The target was the PTS lactose/cellobiose transporter subunit IIA from Bacilli.

Target sequence: MEEKEIVDRDELAIVSMSTILHAGNARDFIFQAANKAAEGQFDEANQLMKQANDELIEAHHAQTSTIQKEAEGIEIPYSSLFGHAQDHVMTVKTEYNLVKEIIKLYKRLEEK

Starting nanobody, numbered sequentially along the chain: EVQLVESGGGLVQAGGSLRLSCVASGITISDRLNAWYRQPPGNERDWVATIVDDIIEYADSVKGRFTVSRDNAKNTLYLQMNSLEPEDTATYYCWDLKNEIWGQGTLVTVSS

Predicted complex (target, then binder):
């Protein structure tokens, strides 16, 4: 008899919550970095952006681990929470990239 | 300081109902990912349900029997448990993802 390998929904929920945690932490650091740059504190802003990137890496690793199982033929059940977690990662990654540009803009304004 | 306090546990016969409450102080529940977990005697903590934004997700073992809700005015998370069975016997914990804090737990015992 053949048994399908399927990702446990409880484990998927736990991974999803970890993803949301790390993406949320990254978002907090990103907004703090924007505030520091607005105050002219660019070294602190860059340090906060580095912390944000570290959190995004952790969020991405959790997501990639699950996607890797699917590539190996393990079925991933439908989960609104997992989808929500993926949306968090992508939106925060966009915010990260945009805030990097905003920090460059603040630097140019300061040099004038 | 941040605290979560569970209540509403007790002894109930199989087929019965209980409503658990988790009152938060020091944080605002409506802005956060919150979850219910349970720890059966001699076992590890199991995920029961999660609420974040407009998403509510349940473990398969409780879906259709348990309902999560929030009362933002009272800063309280609820778990309505219906059709209880002996396998639902556990200490139930409220959890806040952002602060990574647990309540002290409330014991639910379901007799056969």
């Amino acid at each position: 008899m053949e048994e399908k390998e399927i990702v446990d929904r409880d484990e998927l929920a736990i991974v999803s919550m970890s993803t949301i945690l790390h993406a949320g932490n990254a978002r907090d650091f990103i907004f703090q970095a924007a505030n520091k740059a607005a105050e002219g504190q660019f070294d602190e802003a860059n340090q906060l952006m580095k912390q944000a990137n570290d959190e995004l890496i952790e969020a991405h690793h959790a997501q990639t681990s699950t996607i890797q199982k699917e590539a190996e033929g393990i079925e991933i059940p439908y989960s609104s929470l997992f989808g929500h977690a993926q949306d968090h990662v992508m939106t925060v990654k966009t915010e990260y990239n945009l805030v990097k540009e905003i920090i460059k803009l603040y630097k140019r304004l300061e040099e004038k | 300081e941040v605290q979560l306090v569970e209540s509403g546990g007790g002894l109930v016969q199989a087929g019965g109902s209980l409503r658990l409450s988790c009152v938060a102080s020091g944080i605002t529940i409506s802005d956060r990912l919150n979850a219910w977990y349970r720890q059966p005697p001699g076992n590890e903590r199991d995920w029961v349900a999660t609420i974040v934004d407009d998403i509510i997700e349940y473990a398969d073992s409780v879906k259709g029997r348990f309902t999560v809700s929030r009362d933002n005015a009272k800063n309280t998370l609820y778990l309505q448990m219906n059709s209880l069975e002996p396998e639902d016997t556990a200490t139930y914990y409220c959890w806040d993802l952002k602060n990574e804090i647990w309540g002290q737990g409330t014991l639910v015992t379901v007799s056969s």

All structures and outcomes below were computed by a predictive model, not measured, and real binding may differ.

## Round 1: I55G

The starting nanobody served as the first template. Its Ile55, in CDR2, lay against the target's helical residues Ser80, Leu81 and His84. I55G underperformed in silico by a wide margin and was discarded. The variant could not be placed reliably on the target, probably because glycine has no side chain to cover this patch.

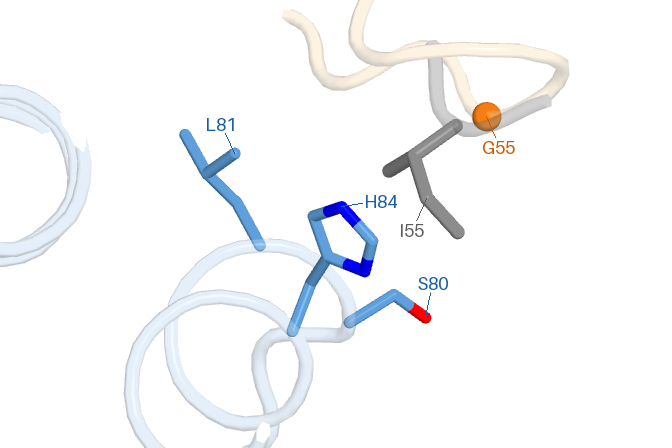
I55G laid onto the template's pose beside target Ser80, Leu81 and His84, with the old side chain gray, the new residue orange and the target blue. In every panel, a dashed line is a polar contact in that particular model; the text goes by what most predictions agree on, which may be fewer bonds.

## Round 2: L33D/Y58K

In the binder, Leu33 of CDR1 contacted target Met17, and the backbone of Tyr58 in CDR2 hydrogen-bonded to target Arg9. Predicted affinity fell with L33D/Y58K, and the template was retained. No dependable binding pose emerged. A carboxylate may have suited the nonpolar methionine poorly, or the lysine may have repelled the arginine, but the two effects could not be separated.

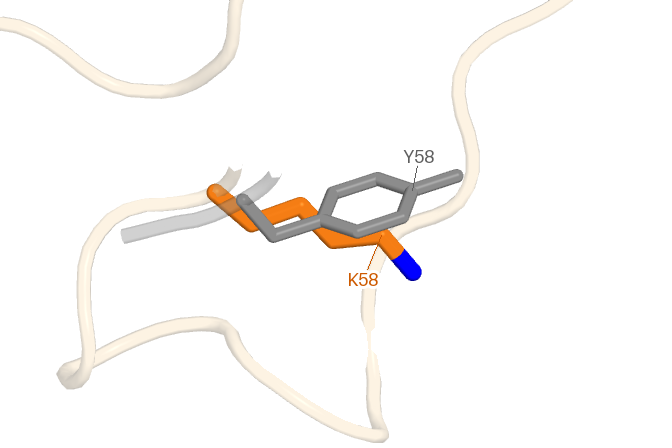
The Y58K site, with no target residue near enough to be drawn.

## Round 3: L97V

Leu97 in the binder's CDR3 rested on Met17, Ile20 and Leu21 of a target helix. L97V ranked about level with the template and was not adopted. The shorter valine reached only Leu21, which binder Lys98 now touched as well. Either this compensated, or leucine's wider reach had contributed little.

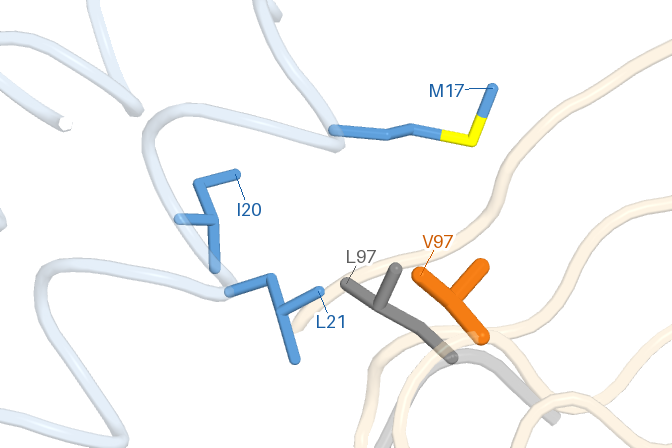
L97V with target Met17, Ile20 and Leu21.

## Round 4: Y58F

Y58F removed the hydroxyl from binder Tyr58, whose link to target Arg9 ran through its backbone. Predicted binding was essentially unchanged, and the template stayed. Phenylalanine made the same backbone hydrogen bond, suggesting that the hydroxyl was dispensable.

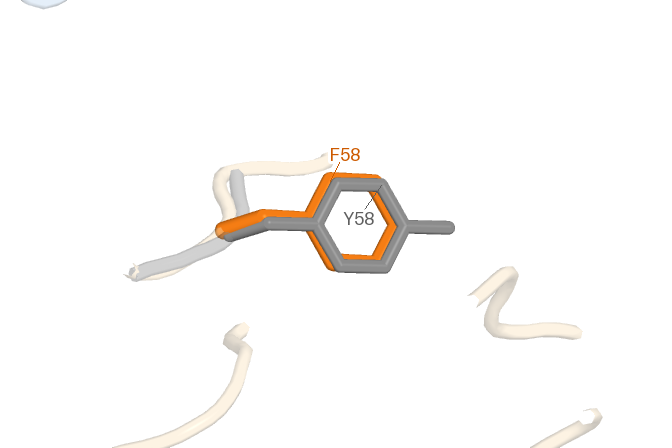
The Y58F site, with no target residue within drawing range.

## Round 5: K98I

Lys98 in the binder's CDR3 formed a salt bridge with target Asp28. K98I was predicted to diminish binding severely and was rejected. The model found no trustworthy arrangement of the complex. Isoleucine cannot pair with a carboxylate, so the mutation probably removed an electrostatic anchor for the loop.

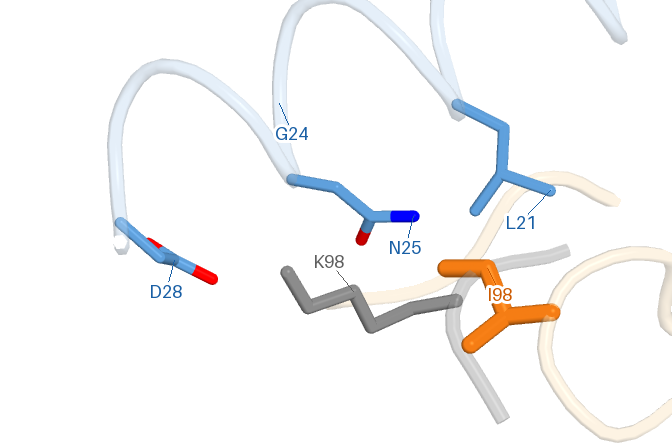
K98I with target Leu21, Gly24, Asn25 and Asp28.

## Round 6: I55N

I55N put an amide in place of binder Ile55, which covered target Ser80, Leu81 and His84. The variant ranked far lower than the template and was dropped. As with glycine, its pose was uncertain. Asparagine restores much of the size but is polar, so the two results together suggested a need for nonpolar bulk.

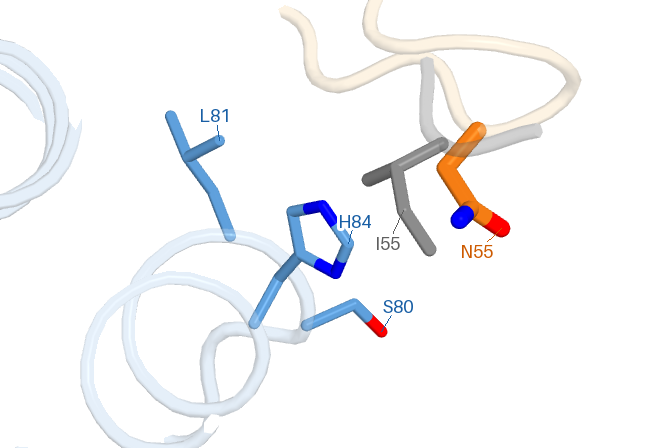
I55N laid onto the template's pose beside target Ser80, Leu81 and His84.

## Round 7: Y58G

Y58G removed the entire side chain of binder Tyr58, the residue bonded through its main chain to target Arg9. The variant performed comparably in silico and did not replace the template. Glycine made no consistent contact with the target, so neither the ring nor the hydrogen bond appeared essential. This cast some suspicion on L33D in round 2, although a lysine at position 58 might have done harm of its own.

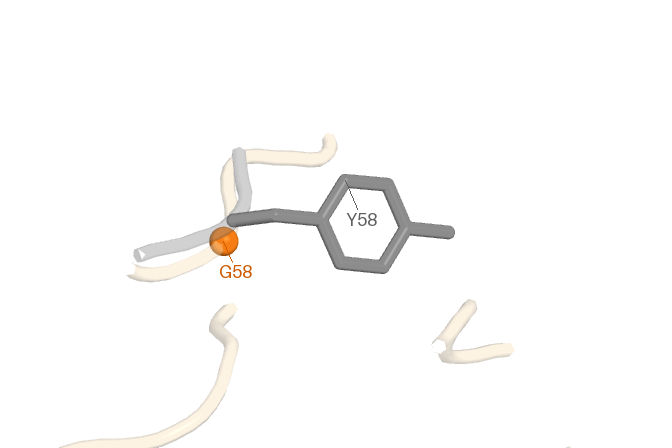
The Y58G site, with no target residue close enough to show.

## Round 8: L97N

L97N introduced a polar side chain where binder Leu97 had touched target Met17, Ile20 and Leu21. The modelled interface improved, and the variant became the template. Asn97 gave up Ile20 and Leu21 but stayed against Met17 and formed a hydrogen bond to its backbone. This directional bond, which neither the leucine nor the valine side chain can make, probably outweighed the lost packing.

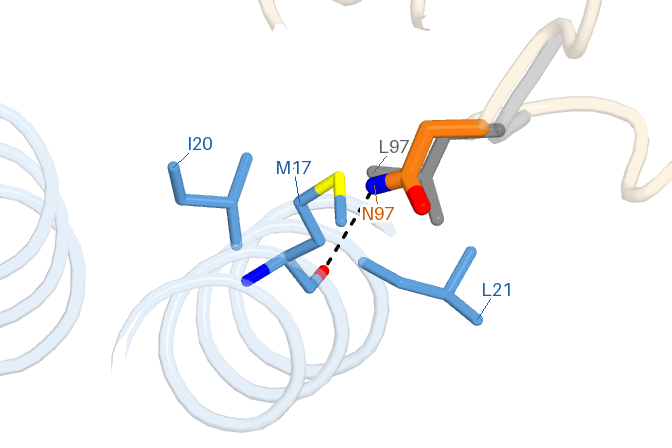
L97N beside target Met17, Ile20 and Leu21.

## Round 9: A59K

Ala59 in the binder's CDR2 only grazed target Asp10. A59K was predicted to boost binding and was carried forward alongside L97N. The lysine lay against Asp10 and formed a salt bridge with it, while the backbone bond from binder Tyr58 to target Arg9 disappeared. A long, positive side chain evidently reached an acidic partner that alanine could not use, at the cost of a bond that had already seemed expendable.

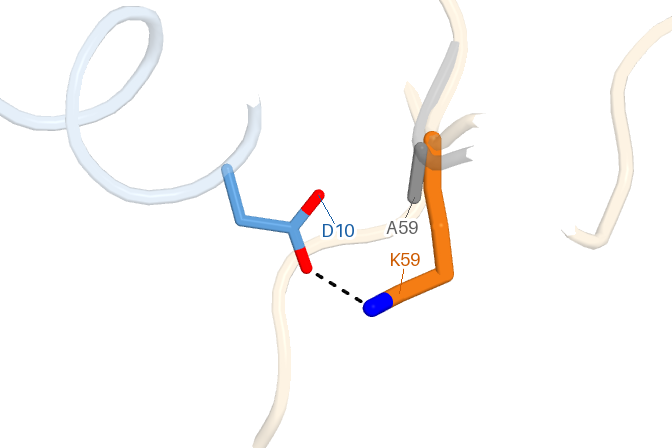
A59K with target Asp10.

## Round 10: N97L

N97L restored the original leucine in the Lys59 background, replacing the binder asparagine that touched target Met17 and bonded to its backbone. Predicted affinity fell sharply, so Asn97 was kept. Leucine contacted target Ile20 and Leu21 but not Met17, and the salt bridge between binder Lys98 and target Asp28 was lost. In this background, the asparagine may also have held CDR3 in position for that charge pair.

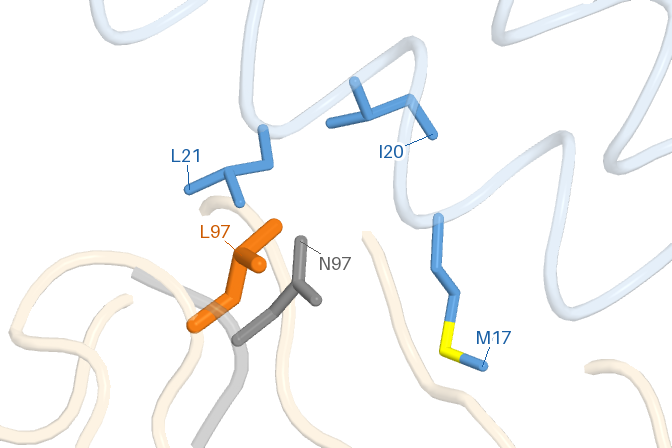
N97L with target Met17, Ile20 and Leu21.

## Round 11: A35H

Ala35 in the binder's CDR1 made only glancing contact with target Met17. With A35H the modelled interface deteriorated greatly, and the template stood. No reliable pose was obtained. The bulky, polar imidazole probably did not fit where binder Leu33, Thr50 and Asn97 already surrounded the methionine.

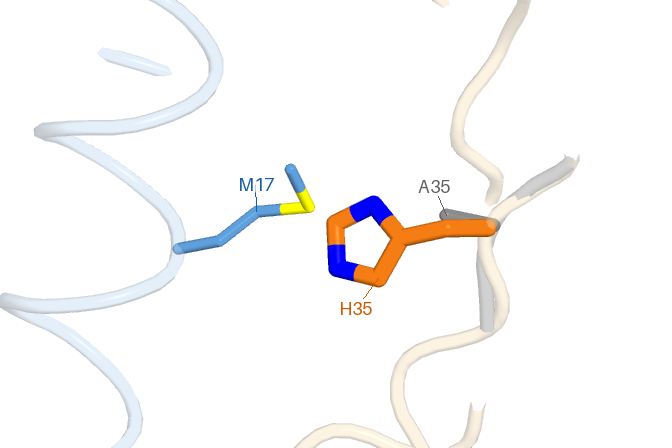
A35H laid onto the template's pose beside target Met17.

## Round 12: T50D

Thr50 in the binder's CDR2 touched both Met17 and Leu81 of the target. T50D badly underperformed the template in silico and was set aside. The position of the nanobody became uncertain. Aspartate is close to threonine in size, so the likelier cause was the cost of burying a charge against two hydrophobic side chains.

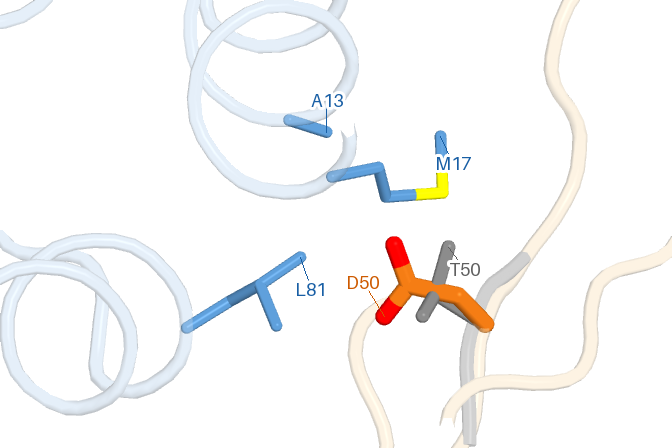
T50D laid onto the template's pose beside target Ala13, Met17 and Leu81.

## Round 13: D53N

Asp53 in the binder's CDR2 hydrogen-bonded to target His84. D53N, which kept the shape but removed the charge, ranked much lower and was not retained. The variant lacked a credible pose. Asparagine can also form hydrogen bonds, so the result suggested that the carboxylate itself mattered, perhaps as a stronger acceptor for the histidine or as a support for the loop.

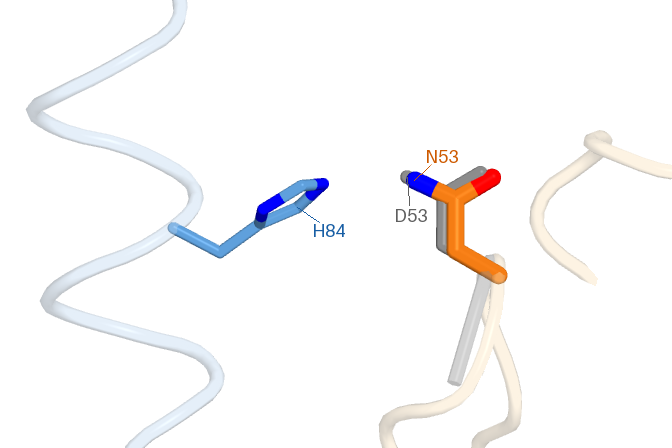
D53N laid onto the template's pose beside target His84.

## Round 14: N34L/E100Q

Binder Asn34, in CDR1, had no persistent target contact, while Glu100, in CDR3, lay against target Leu21. N34L/E100Q outperformed the template in silico and replaced it. Leu34 likewise made no lasting contact, Gln100 still touched Leu21, and binder Lys63 no longer sat near the like-charged target Arg9. A neutral amide beside a leucine, reduced repulsion or better internal packing could each have helped. The contacts did not settle the cause, and neither mutation was tested alone.

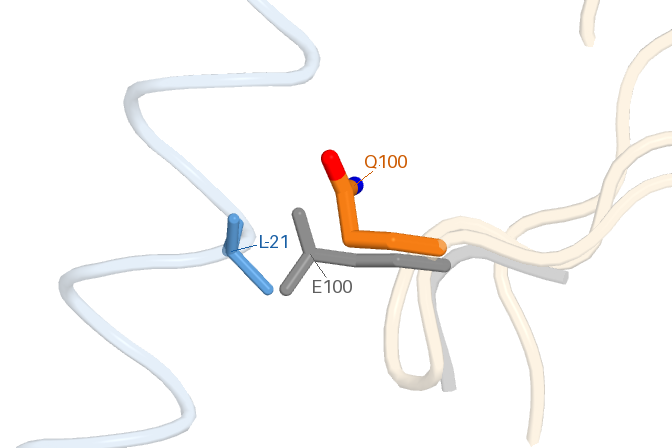
E100Q with target Leu21.

## Round 15: L33F

Leu33 in the binder's CDR1 now contacted target Met17 and Ile20. L33F caused a steep fall in predicted affinity and was discarded. Phenylalanine touched the same residues, and new contacts appeared from binder Tyr37 to target Ile14 and from binder Asp53 to target His84. These contacts did not explain the loss, although the larger, rigid ring may have strained the fit.

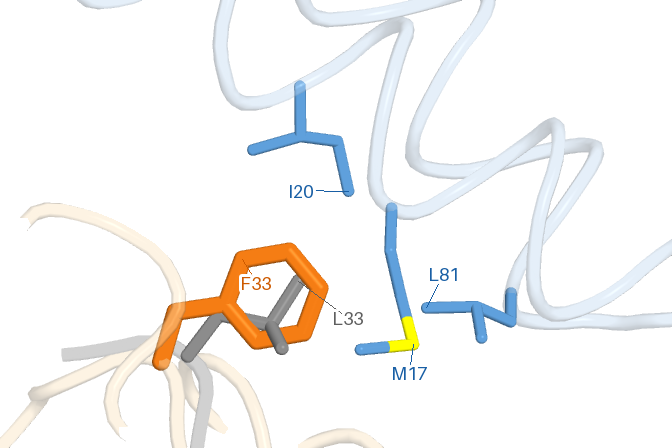
L33F with target Met17, Ile20 and Leu81.

## Round 16: S30D

Ser30 in the binder's CDR1 did not engage the target consistently. S30D left the modelled interface about as good as before and was not taken up. The aspartate found no regular partner either, as expected for a position outside the binding surface.

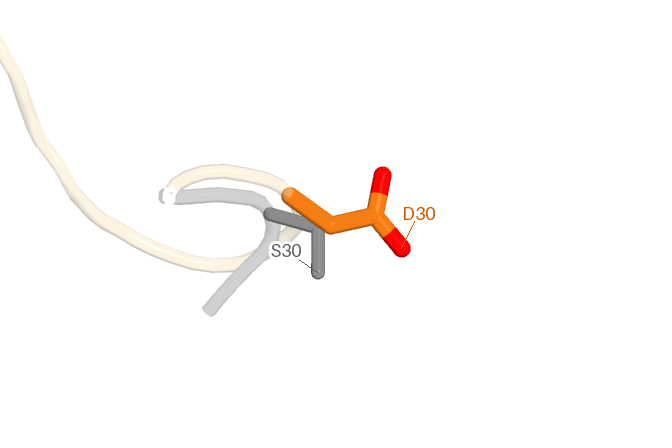
The S30D site, with no target residue near enough to appear.

## Round 17: V52I/E57Q

In the binder's CDR2, Val52 touched target His84. Glu57 lay against target Ser79, a loop residue, and Leu81, and it hydrogen-bonded to Ser79 and to the backbone of Ser80 and Leu81. V52I/E57Q was predicted to diminish binding, and the template was kept.

Ile52 added a contact with target Ile20. Gln57 kept the Ser79 bond and the Leu81 contact but lost both backbone bonds and the packing against Ser79, and binder Tyr37 left target Met17. A carboxylate is well suited to accepting bonds from backbone NH groups at the start of a helix, so its removal was a plausible cause, but crowding by Ile52 could not be excluded.

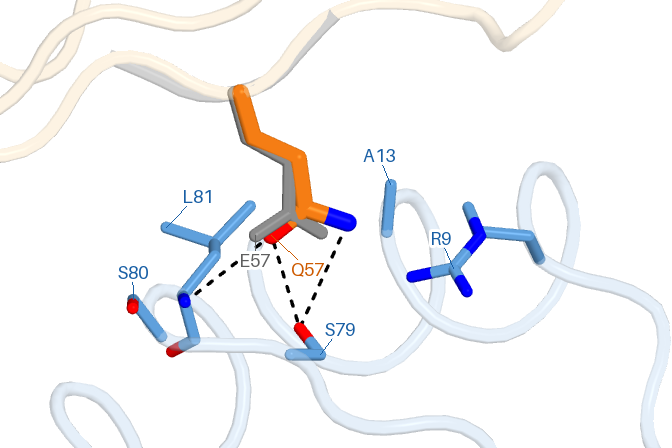
E57Q with target Arg9, Ala13, Ser79, Ser80 and Leu81.

## Final design and target preferences

The best design came from round 14 and carried N34L/A59K/L97N/E100Q. It ranked far higher than the starting nanobody, and its interface was predicted with confidence.

Final sequence: EVQLVESGGGLVQAGGSLRLSCVASGITISDRLLAWYRQPPGNERDWVATIVDDIIEYKDSVKGRFTVSRDNAKNTLYLQMNSLEPEDTATYYCWDNKNQIWGQGTLVTVSS

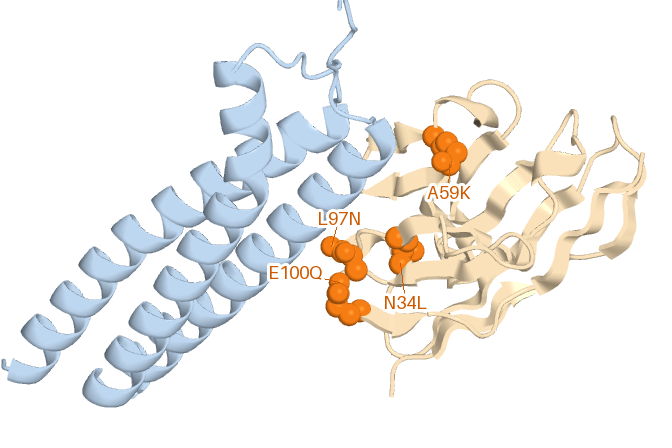
The final complex, with the target pale blue, the binder pale orange and the side chains that differ from the start as orange spheres.

The predictions favored a close-fitting, uncharged surface over target Met17, Ile20 and Leu81. The binder supplied this with Leu33 and Thr50, a small Ala35 beside them, and nonpolar Ile55 over target Ser80, Leu81 and His84. Binder framework residues Tyr37 and Trp47, neither of which was varied, extended the packing across target Met17, Ala13 and Asp10.

Around this core, the model preferred polar side chains with specific partners: binder Asn97 for the backbone of target Met17, Lys59 for target Asp10, Lys98 for target Asp28 and Asp53 for target His84. Binder Glu57 bonded to the target's Ser79–Leu81 segment and Asp60 paired with target Arg9, though neither was tested in isolation. Leu34 and Gln100 were supported only as a pair, while positions 30 and 58 tolerated the single mutations tried.

The predictions argued against larger rings at binder positions 33 and 35, a negative charge at 50, glycine or an amide at 55, and loss of the charge at 53 or 98. At position 97, they favored a well-placed hydrogen bond over broader hydrophobic contact.